Q: The target is a putative glycosyltransferase from Streptococcus, possibly just one domain of it, and the design is an 82-residue minibinder.

Target sequence: MENELISIIVPIYNVENYLRQCLDSILNQTYQNFECLLINDGSPDNSADICREYVEKDSRFKYFEKENGGVSSARNLGIERSGGGRTLRLLTQMIG

Starting design: SPNRIVLTILPNYGPGTLNITAKDGKLRISITLDFRDPKTGSPVRHVRDLELDGDRLTVTDTISRPGRPDERRTATYDLANQ

Folding the sequences together gives this model.
């Protein structure tokens, strides 16, 4: 388990005030084998600029944009872009 | 097929923080959200703890409020159904 790839999907809509703290916690993990997929669901705020900052800091962060379609559509895009694998184990996690 | 663990984190109502540890062949993931109850203004902490042991996933949700006992729910899932 110590070397399993963890794909962390962060759907983003209207979260500029909270996003940095969330992404800093992911950036500072002691567990190394992760990718973080930042899925901008057509957010009208400055979240895109924040996301680009983290992509520049660390290659484990990846950024994708889509037209607004809701949290499920953003999660599904993240799953599609994660690892490119044919078999996925889904852990659905909601905070808030 | 590759084993891949997918987490979704939504920072919609307040800052969310994540901690991942791997020990003793188990993967532990903790997600903490600190927010204010919109009706009372009181602080609320929601912690979601995930423990992955092989294909067994245990999810524990803990809600903490000042002056109240913690509210806790636990569910177990079999991920071999993927």
């Amino acid at each position: 388990m110590e070397n399993e790839l963890i794909s962390i999907i962060v759907p983003i809509y209207n979260v500029e005030n909270y996003l940095r703290q969330c992404l800093d916690s992911i950036l500072n993990q002691t567990y190394q084998n992760f990718e973080c997929l930042l899925i901008n669901d057509g957010s009208p705020d400055n979240s895109a600029d924040i996301c680009r900052e983290y992509v520049e800091k660390d290659s484990r962060f990846k950024y994708f944009e889509k037209e607004n379609g809701g949290v499920s559509s953003a999660r599904n895009l993240g799953i599609e872009r994660s690892g490119g694998g044919r078999t996925l184990r889904l852990l659905t996690q909601m905070i808030g | 097929s590759p084993n891949r663990i997918v987490l979704t984190i939504l920072p919609n109502y307040g800052p969310g923080t994540l901690n991942i540890t791997a020990k003793d062949g188990k993967l532990r993931i903790s997600i903490t959200l600190d927010f204010r109850d919109p009706k009372t203004g009181s602080p609320v902490r929601h912690v979601r703890d995930l423990e992955l042991d092989g294909d067994r996933l245990t999810v524990t949700d803990t809600i903490s409020r000042p002056g109240r006992p913690d509210e806790r729910r636990t569910a177990t899932y079999d991920l071999a159904n993927q």

How does the design sit?

A: All structures and binding effects here are computed, not measured. The binder's first strand pairs backbone to backbone with target Leu5, Ser7 and Ile9, and the following loop meets target Val15, Tyr18 and Gln21. Its second strand lies against target Ser25, Ile26, Gln29 and Tyr31.

Q: What comes of arginine in place of Ile20, on the binder's second strand, with valine in place of Leu50, on its fourth?

A: Predicted binding is weaker. Ile20 rests on target Ile6, Gln29 and Tyr31, with a backbone hydrogen bond to Gln29; arginine keeps only Tyr31. Val50 gains target Leu90. A charge may suit the largely nonpolar patch under position 20 poorly, though neither mutation is tested alone.

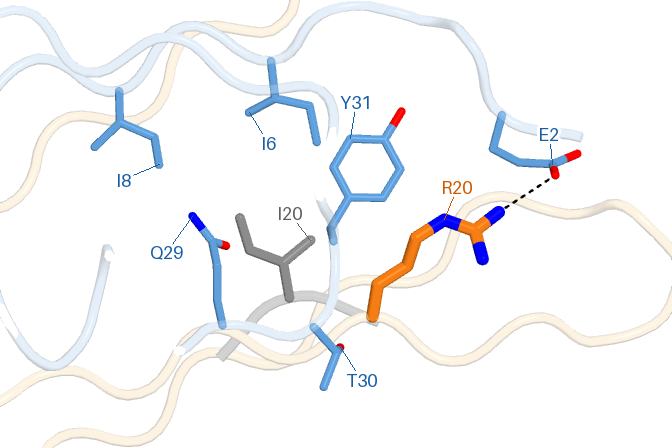
Arginine in place of Ile20 near target Ile6, Gln29 and Tyr31, with the old side chain gray, the new one orange and target residues blue. Throughout, dashed lines are the polar contacts of just the one model drawn; some don't hold up in repeat predictions, and the text doesn't count them.

Q: And valine in place of first-strand Thr8, glycine in place of loop residue Tyr13, and proline in place of Ile20?

A: Computed binding goes down sharply. Val8 keeps threonine's contacts with target Pro11 and Arg75, but Gly13 loses target Gly96, and Pro20 holds only Tyr31. Proline has no backbone NH to donate and fits strands badly, making it a plausible culprit.

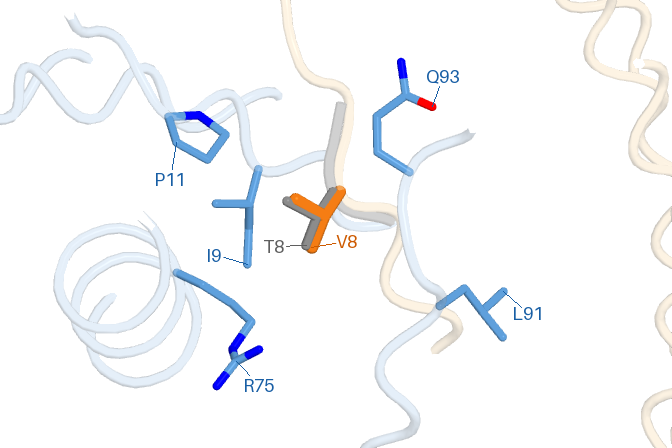
Valine in place of Thr8, with target Ile9, Pro11 and Arg75.

Q: What about leucine in place of Ile20 and arginine in place of Lys23, both on the second strand?

A: The pair is predicted to impair binding. Leu20 keeps target Ile6 and Gln29 but loses Tyr31, while neither residue at 23 has a steady contact. Isoleucine's particular shape may matter here.

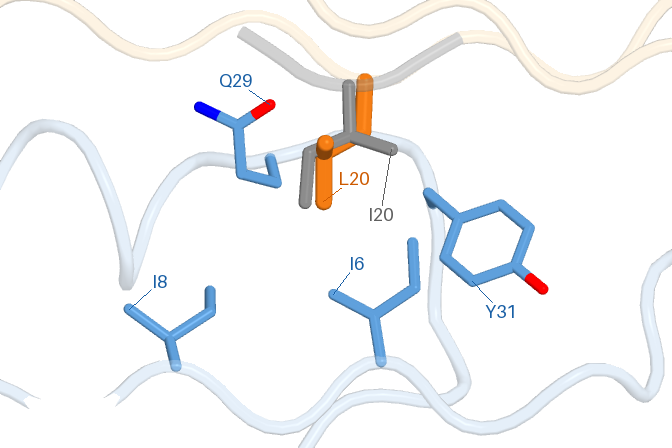
Leucine in place of Ile20, with target Ile6, Gln29 and Tyr31.

Q: Isoleucine in place of Leu79, in a loop near the binder's end?

A: This is predicted to be tolerated, without gain. Leucine grazes target Arg89 and Leu90, and isoleucine grazes Leu88, so little seems at stake.

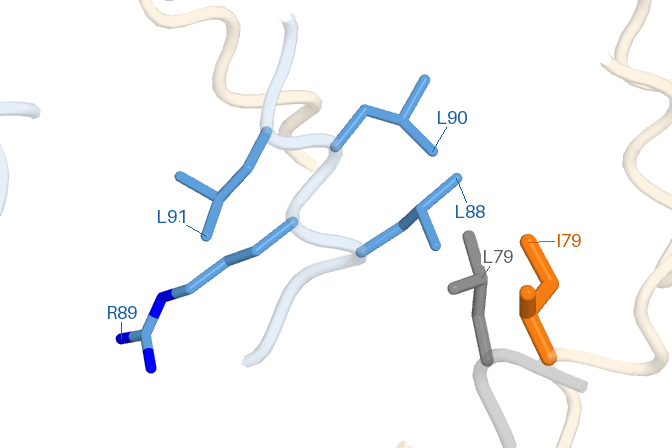
Isoleucine in place of Leu79, with target Leu88, Arg89 and Leu90.

Q: Does isoleucine in place of Leu33, on the third strand, matter?

A: The design ranks about the same. A faint touch on target Gly96 gives way to packing on Met94, while binder Leu27 loses target Tyr31, perhaps an even trade.

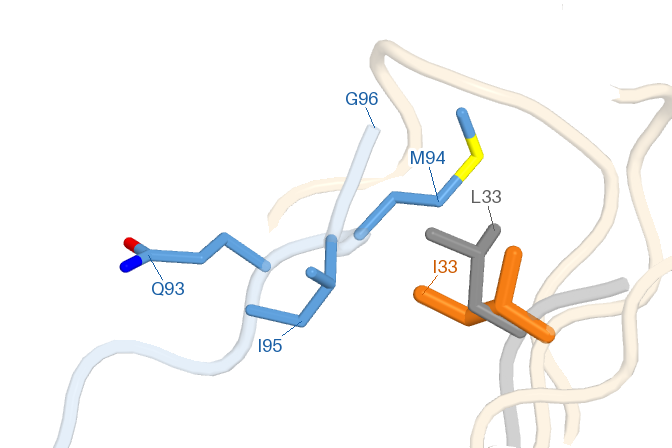
Isoleucine in place of Leu33, with target Met94 and Gly96.

Q: Next come glutamate in place of Arg4 and glutamate in place of Ile9, on the binder's first strand, with serine in place of Arg48, on its fourth.

A: The design ranks lower, and its pose shifts. Glu4 trades target Ser82 and Leu88 for a salt bridge to Arg89. Glu9 gives up packing on target Ile8 and pairing with target Ile9, meeting Leu91 instead. Ser48 loses light contact with target Gln93 and Met94. Backbone bonds to target Ser7 also go, so disrupted strand pairing is a likely cause.

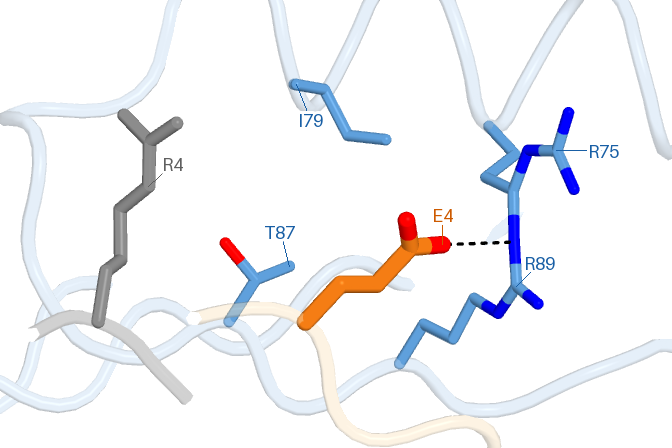
Glutamate in place of Arg4 near target Thr87 and Arg89, with the old binder laid onto the new pose.

Q: Serine in place of Leu57, on the fifth strand?

A: Computed binding is essentially unchanged. Neither residue touches the target steadily, and contacts along the binder's opening segment rearrange with no apparent net effect.

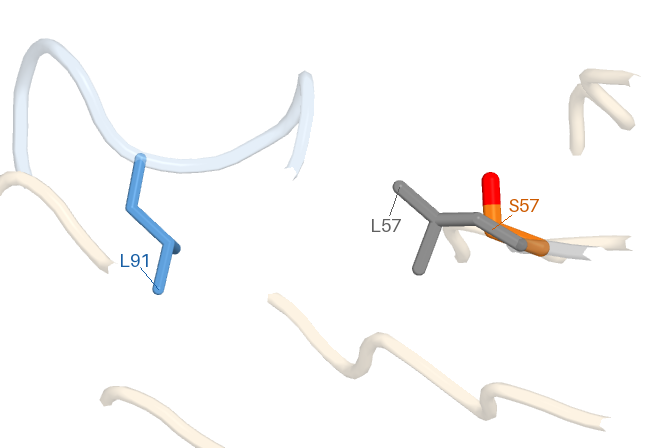
Serine in place of Leu57, with target Leu91.

Q: How do tyrosine in place of Arg4, leucine in place of first-strand Ile5, and glutamate in place of loop residue Asp55 fare?

A: Together they are predicted to be neutral. Tyr4 moves from target Ser82 and Leu88 to Leu5 and the Gly83 to Gly85 loop. Binder Leu5 keeps the backbone pairing but packs on target Leu88 instead of Ile6. The salt bridge from position 55 switches from target Arg89 to Arg86. Contacts seem to be exchanged without benefit.

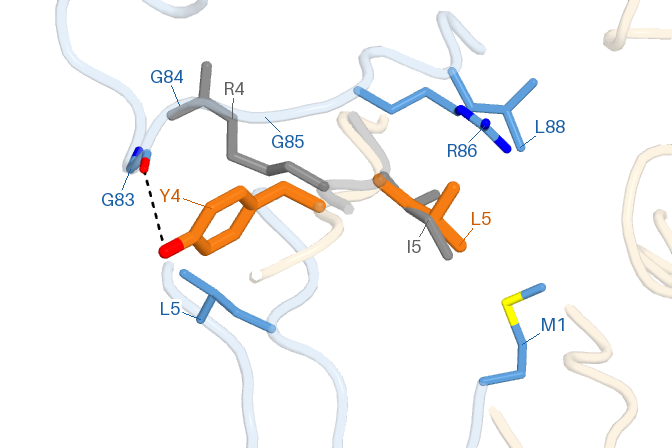
Tyrosine in place of Arg4 and leucine in place of Ile5, with target Leu5, Gly83 and Leu88.

Q: Now valine in place of Leu7 and glutamate in place of Thr8, on the first strand, plus aspartate in place of Ile31, on the third?

A: The combination is predicted to be damaging. Val7 stays paired but swaps target Ile8 for Leu90. Glu8 adds a salt bridge to target Arg75 and a backbone bond to Leu90, and Asp31 hydrogen bonds to target Thr92, where isoleucine had no steady contact. These gains don't explain the drop; partly burying two charges may cost more than the bonds repay.

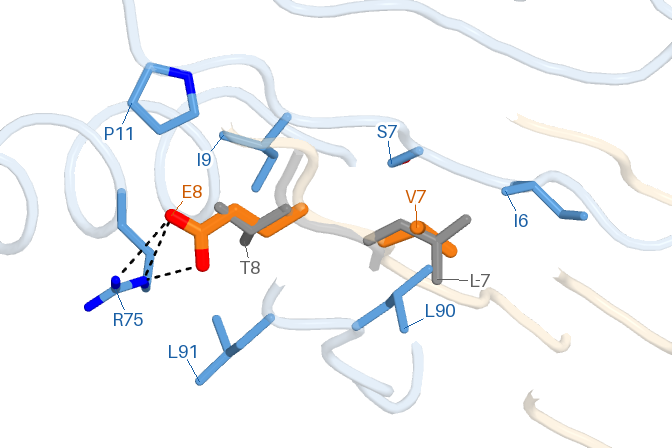
Glutamate in place of Thr8 and valine in place of Leu7, with target Ile6, Arg75 and Leu90.

Q: Phenylalanine in place of Arg4, alone?

A: Predicted binding holds level. The ring lies on target Leu5, Gly85 and Thr87, apparently making up for arginine's lost hydrogen bond to Ser82. The starting design remains the best design so far.

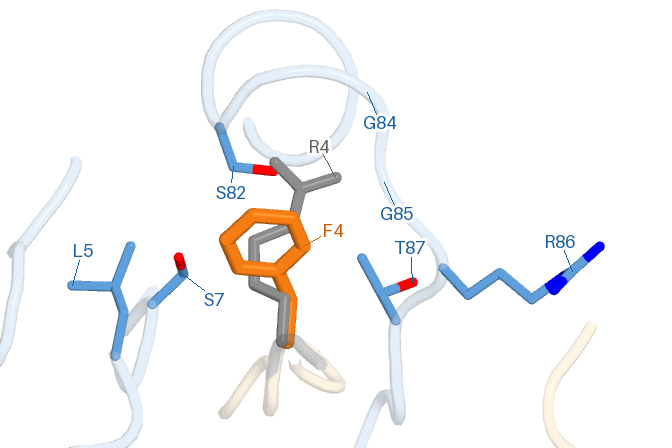
Phenylalanine in place of Arg4, with target Leu5, Gly85 and Thr87.

Q: What does leucine in place of Pro11, in the binder's loop after the first strand, do?

A: Predicted binding is stronger, and this becomes the best design so far. Proline touches only target Val15, whereas leucine also reaches Tyr18, Leu19 and Cys22 on the adjoining helix. The longer side chain probably fills a hydrophobic hollow.

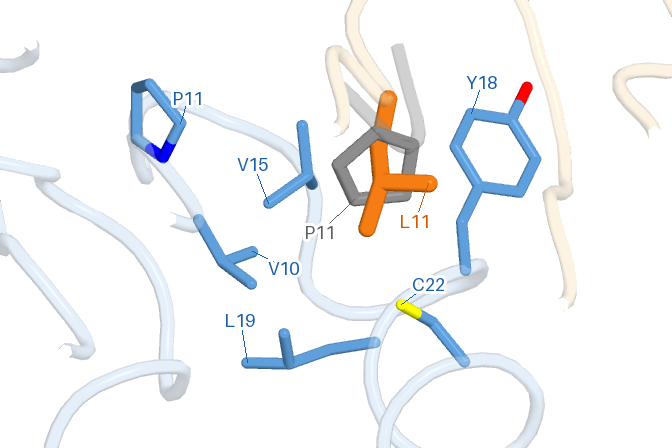
Leucine in place of Pro11, with target Val15, Tyr18, Leu19 and Cys22.

Q: On that design, what of aspartate in place of first-strand Leu10, arginine in place of Tyr13, and isoleucine in place of Leu50?

A: Computed binding goes up, and all three carry forward. Leu10 packs on target Pro11, Val71, Gln93 and Met94, while aspartate only brushes Val71. Arg13 touches target Ile95 more lightly than tyrosine, and position 50 has no steady contact either way. The contacts don't account for the improvement.

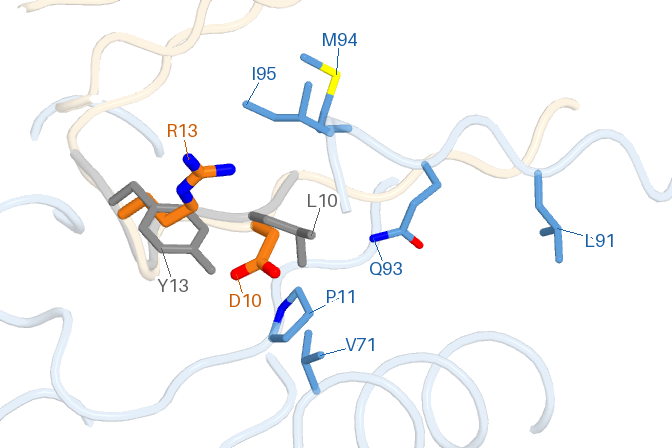
Aspartate in place of Leu10 and arginine in place of Tyr13, with target Val71, Met94 and Ile95.

Q: Then valine in place of Thr8, with glutamate in place of Asn19 on the second strand?

A: This step is predicted to be advantageous, and both mutations are kept. Thr8 here touches only target Pro11; valine adds target Ile9, Arg75 and Gln93, plus backbone bonds to Thr92 and Met94. Position 19 skims target Gln29 either way. Valine, nonpolar and suited to strands, is the likelier contributor. Its earlier poor showing may reflect the accompanying glycine and proline.

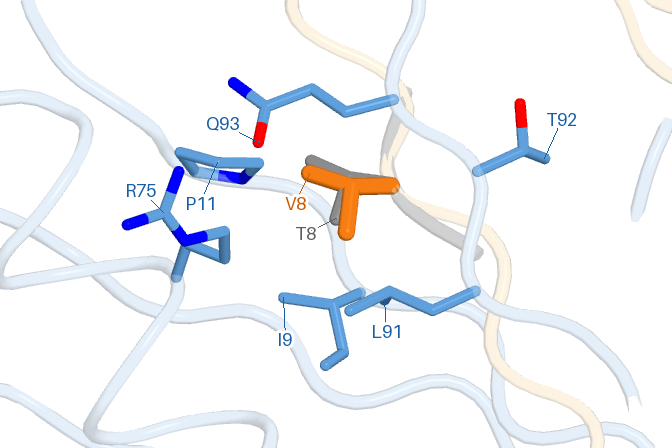
Valine in place of Thr8, with target Ile9, Pro11, Arg75 and Gln93.

Q: And leucine in place of Ile5, by itself?

A: It ranks lower than the best design so far. Leucine keeps target Ile6 and Ser7 but exchanges Glu4 and Leu90 for Leu88, and neighbouring backbone bonds to target Thr87, Arg89 and Leu90 disappear. Isoleucine may support that pairing, which the starting design lacks; this could explain why leucine was tolerated in the earlier combination.

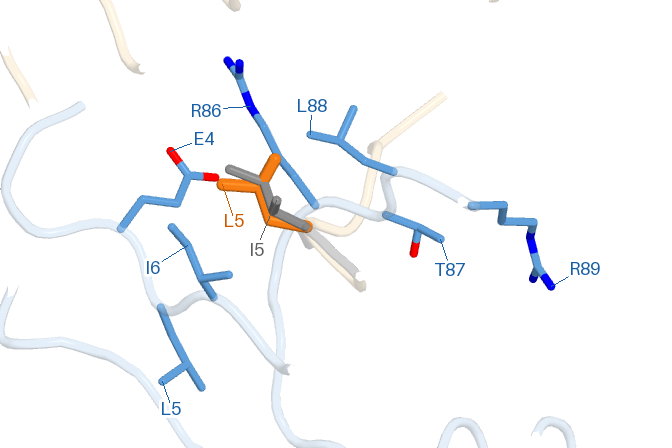
Leucine in place of Ile5, with target Glu4, Ile6 and Leu88.

Q: Alanine in place of Ile5, with leucine in place of His46 on the fourth strand?

A: Predicted binding is much weaker. Ala5 still pairs through its backbone but loses the packing on target Glu4, Ile6 and Leu90. Leu46 leaves histidine's partner, target Met94, and merely grazes Gln93. Both losses may contribute.

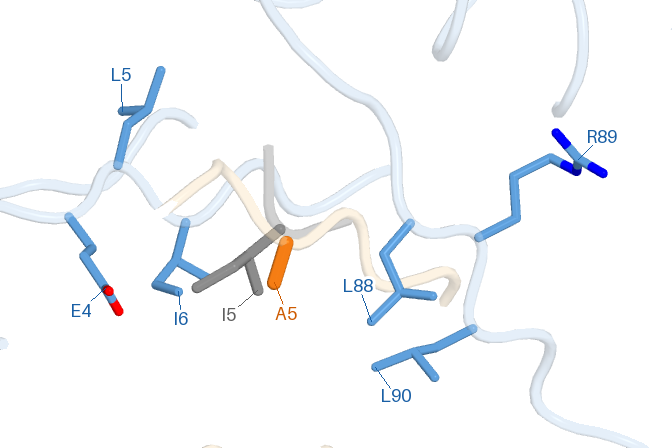
Alanine in place of Ile5, with target Glu4, Ile6 and Leu90.

Q: Glycine in place of Leu11 and glycine in place of Arg13?

A: These are predicted to impair binding severely. Gly11 leaves target Val15, Tyr18, Leu19 and Cys22 untouched, and Gly13 loses the hydrogen bond that arginine by now makes to target Gly96. Two glycines probably loosen the loop as well.

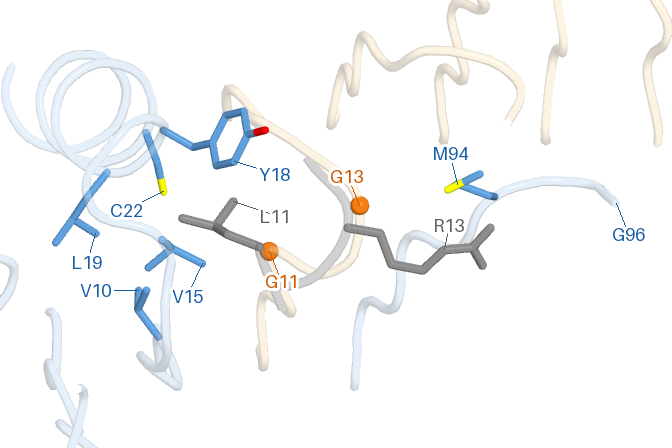
Glycine in place of Leu11 and glycine in place of Arg13, with target Val15, Tyr18, Cys22 and Gly96.

Q: Which design is best overall?

A: The one carrying Val8, Asp10, Leu11, Arg13, Glu19 and Ile50. It ranks far higher than the start, with a confidently predicted interface.

Final design: SPNRIVLVIDLNRGPGTLEITAKDGKLRISITLDFRDPKTGSPVRHVRDIELDGDRLTVTDTISRPGRPDERRTATYDLANQ

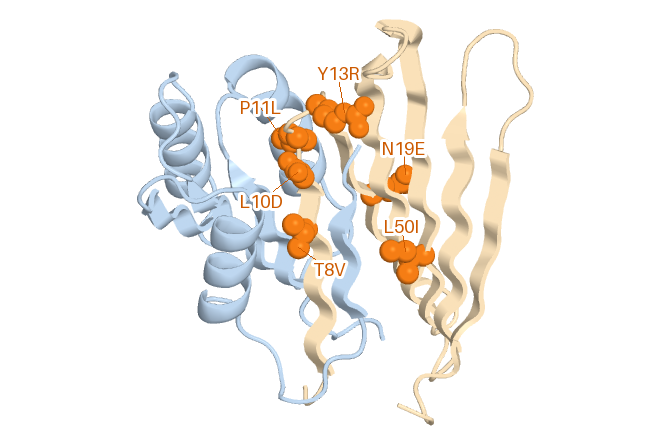
The whole final complex, target pale blue and binder pale orange, with side chains that differ from the start as orange spheres.

Q: What does this target want from a binder?

A: The predictions favor a first strand paired on both sides, with target Ser7 and Ile9 and with the stretch from Thr87 to Met94. Nonpolar binder side chains carry the interface: isoleucine at 5 against target Ile6 and Leu90, and leucine at 11 against the helix bearing Tyr18, Leu19 and Cys22. Both preferences rest on single mutations. Combined mutations also point to valine at 8, to retaining Leu7 and Ile9, and to isoleucine at 20 over target Ile6, Gln29 and Tyr31.

Binder position 4 accepts arginine or an aromatic ring, and 33, 57 and 79 tolerated the changes tried in the starting design. The predictions argue against small residues at 5 and 11, glycine at 13, proline or arginine at 20, and acidic residues at 8, 9 or 31, though each appeared alongside other mutations. A new salt bridge is no guarantee of stronger predicted binding.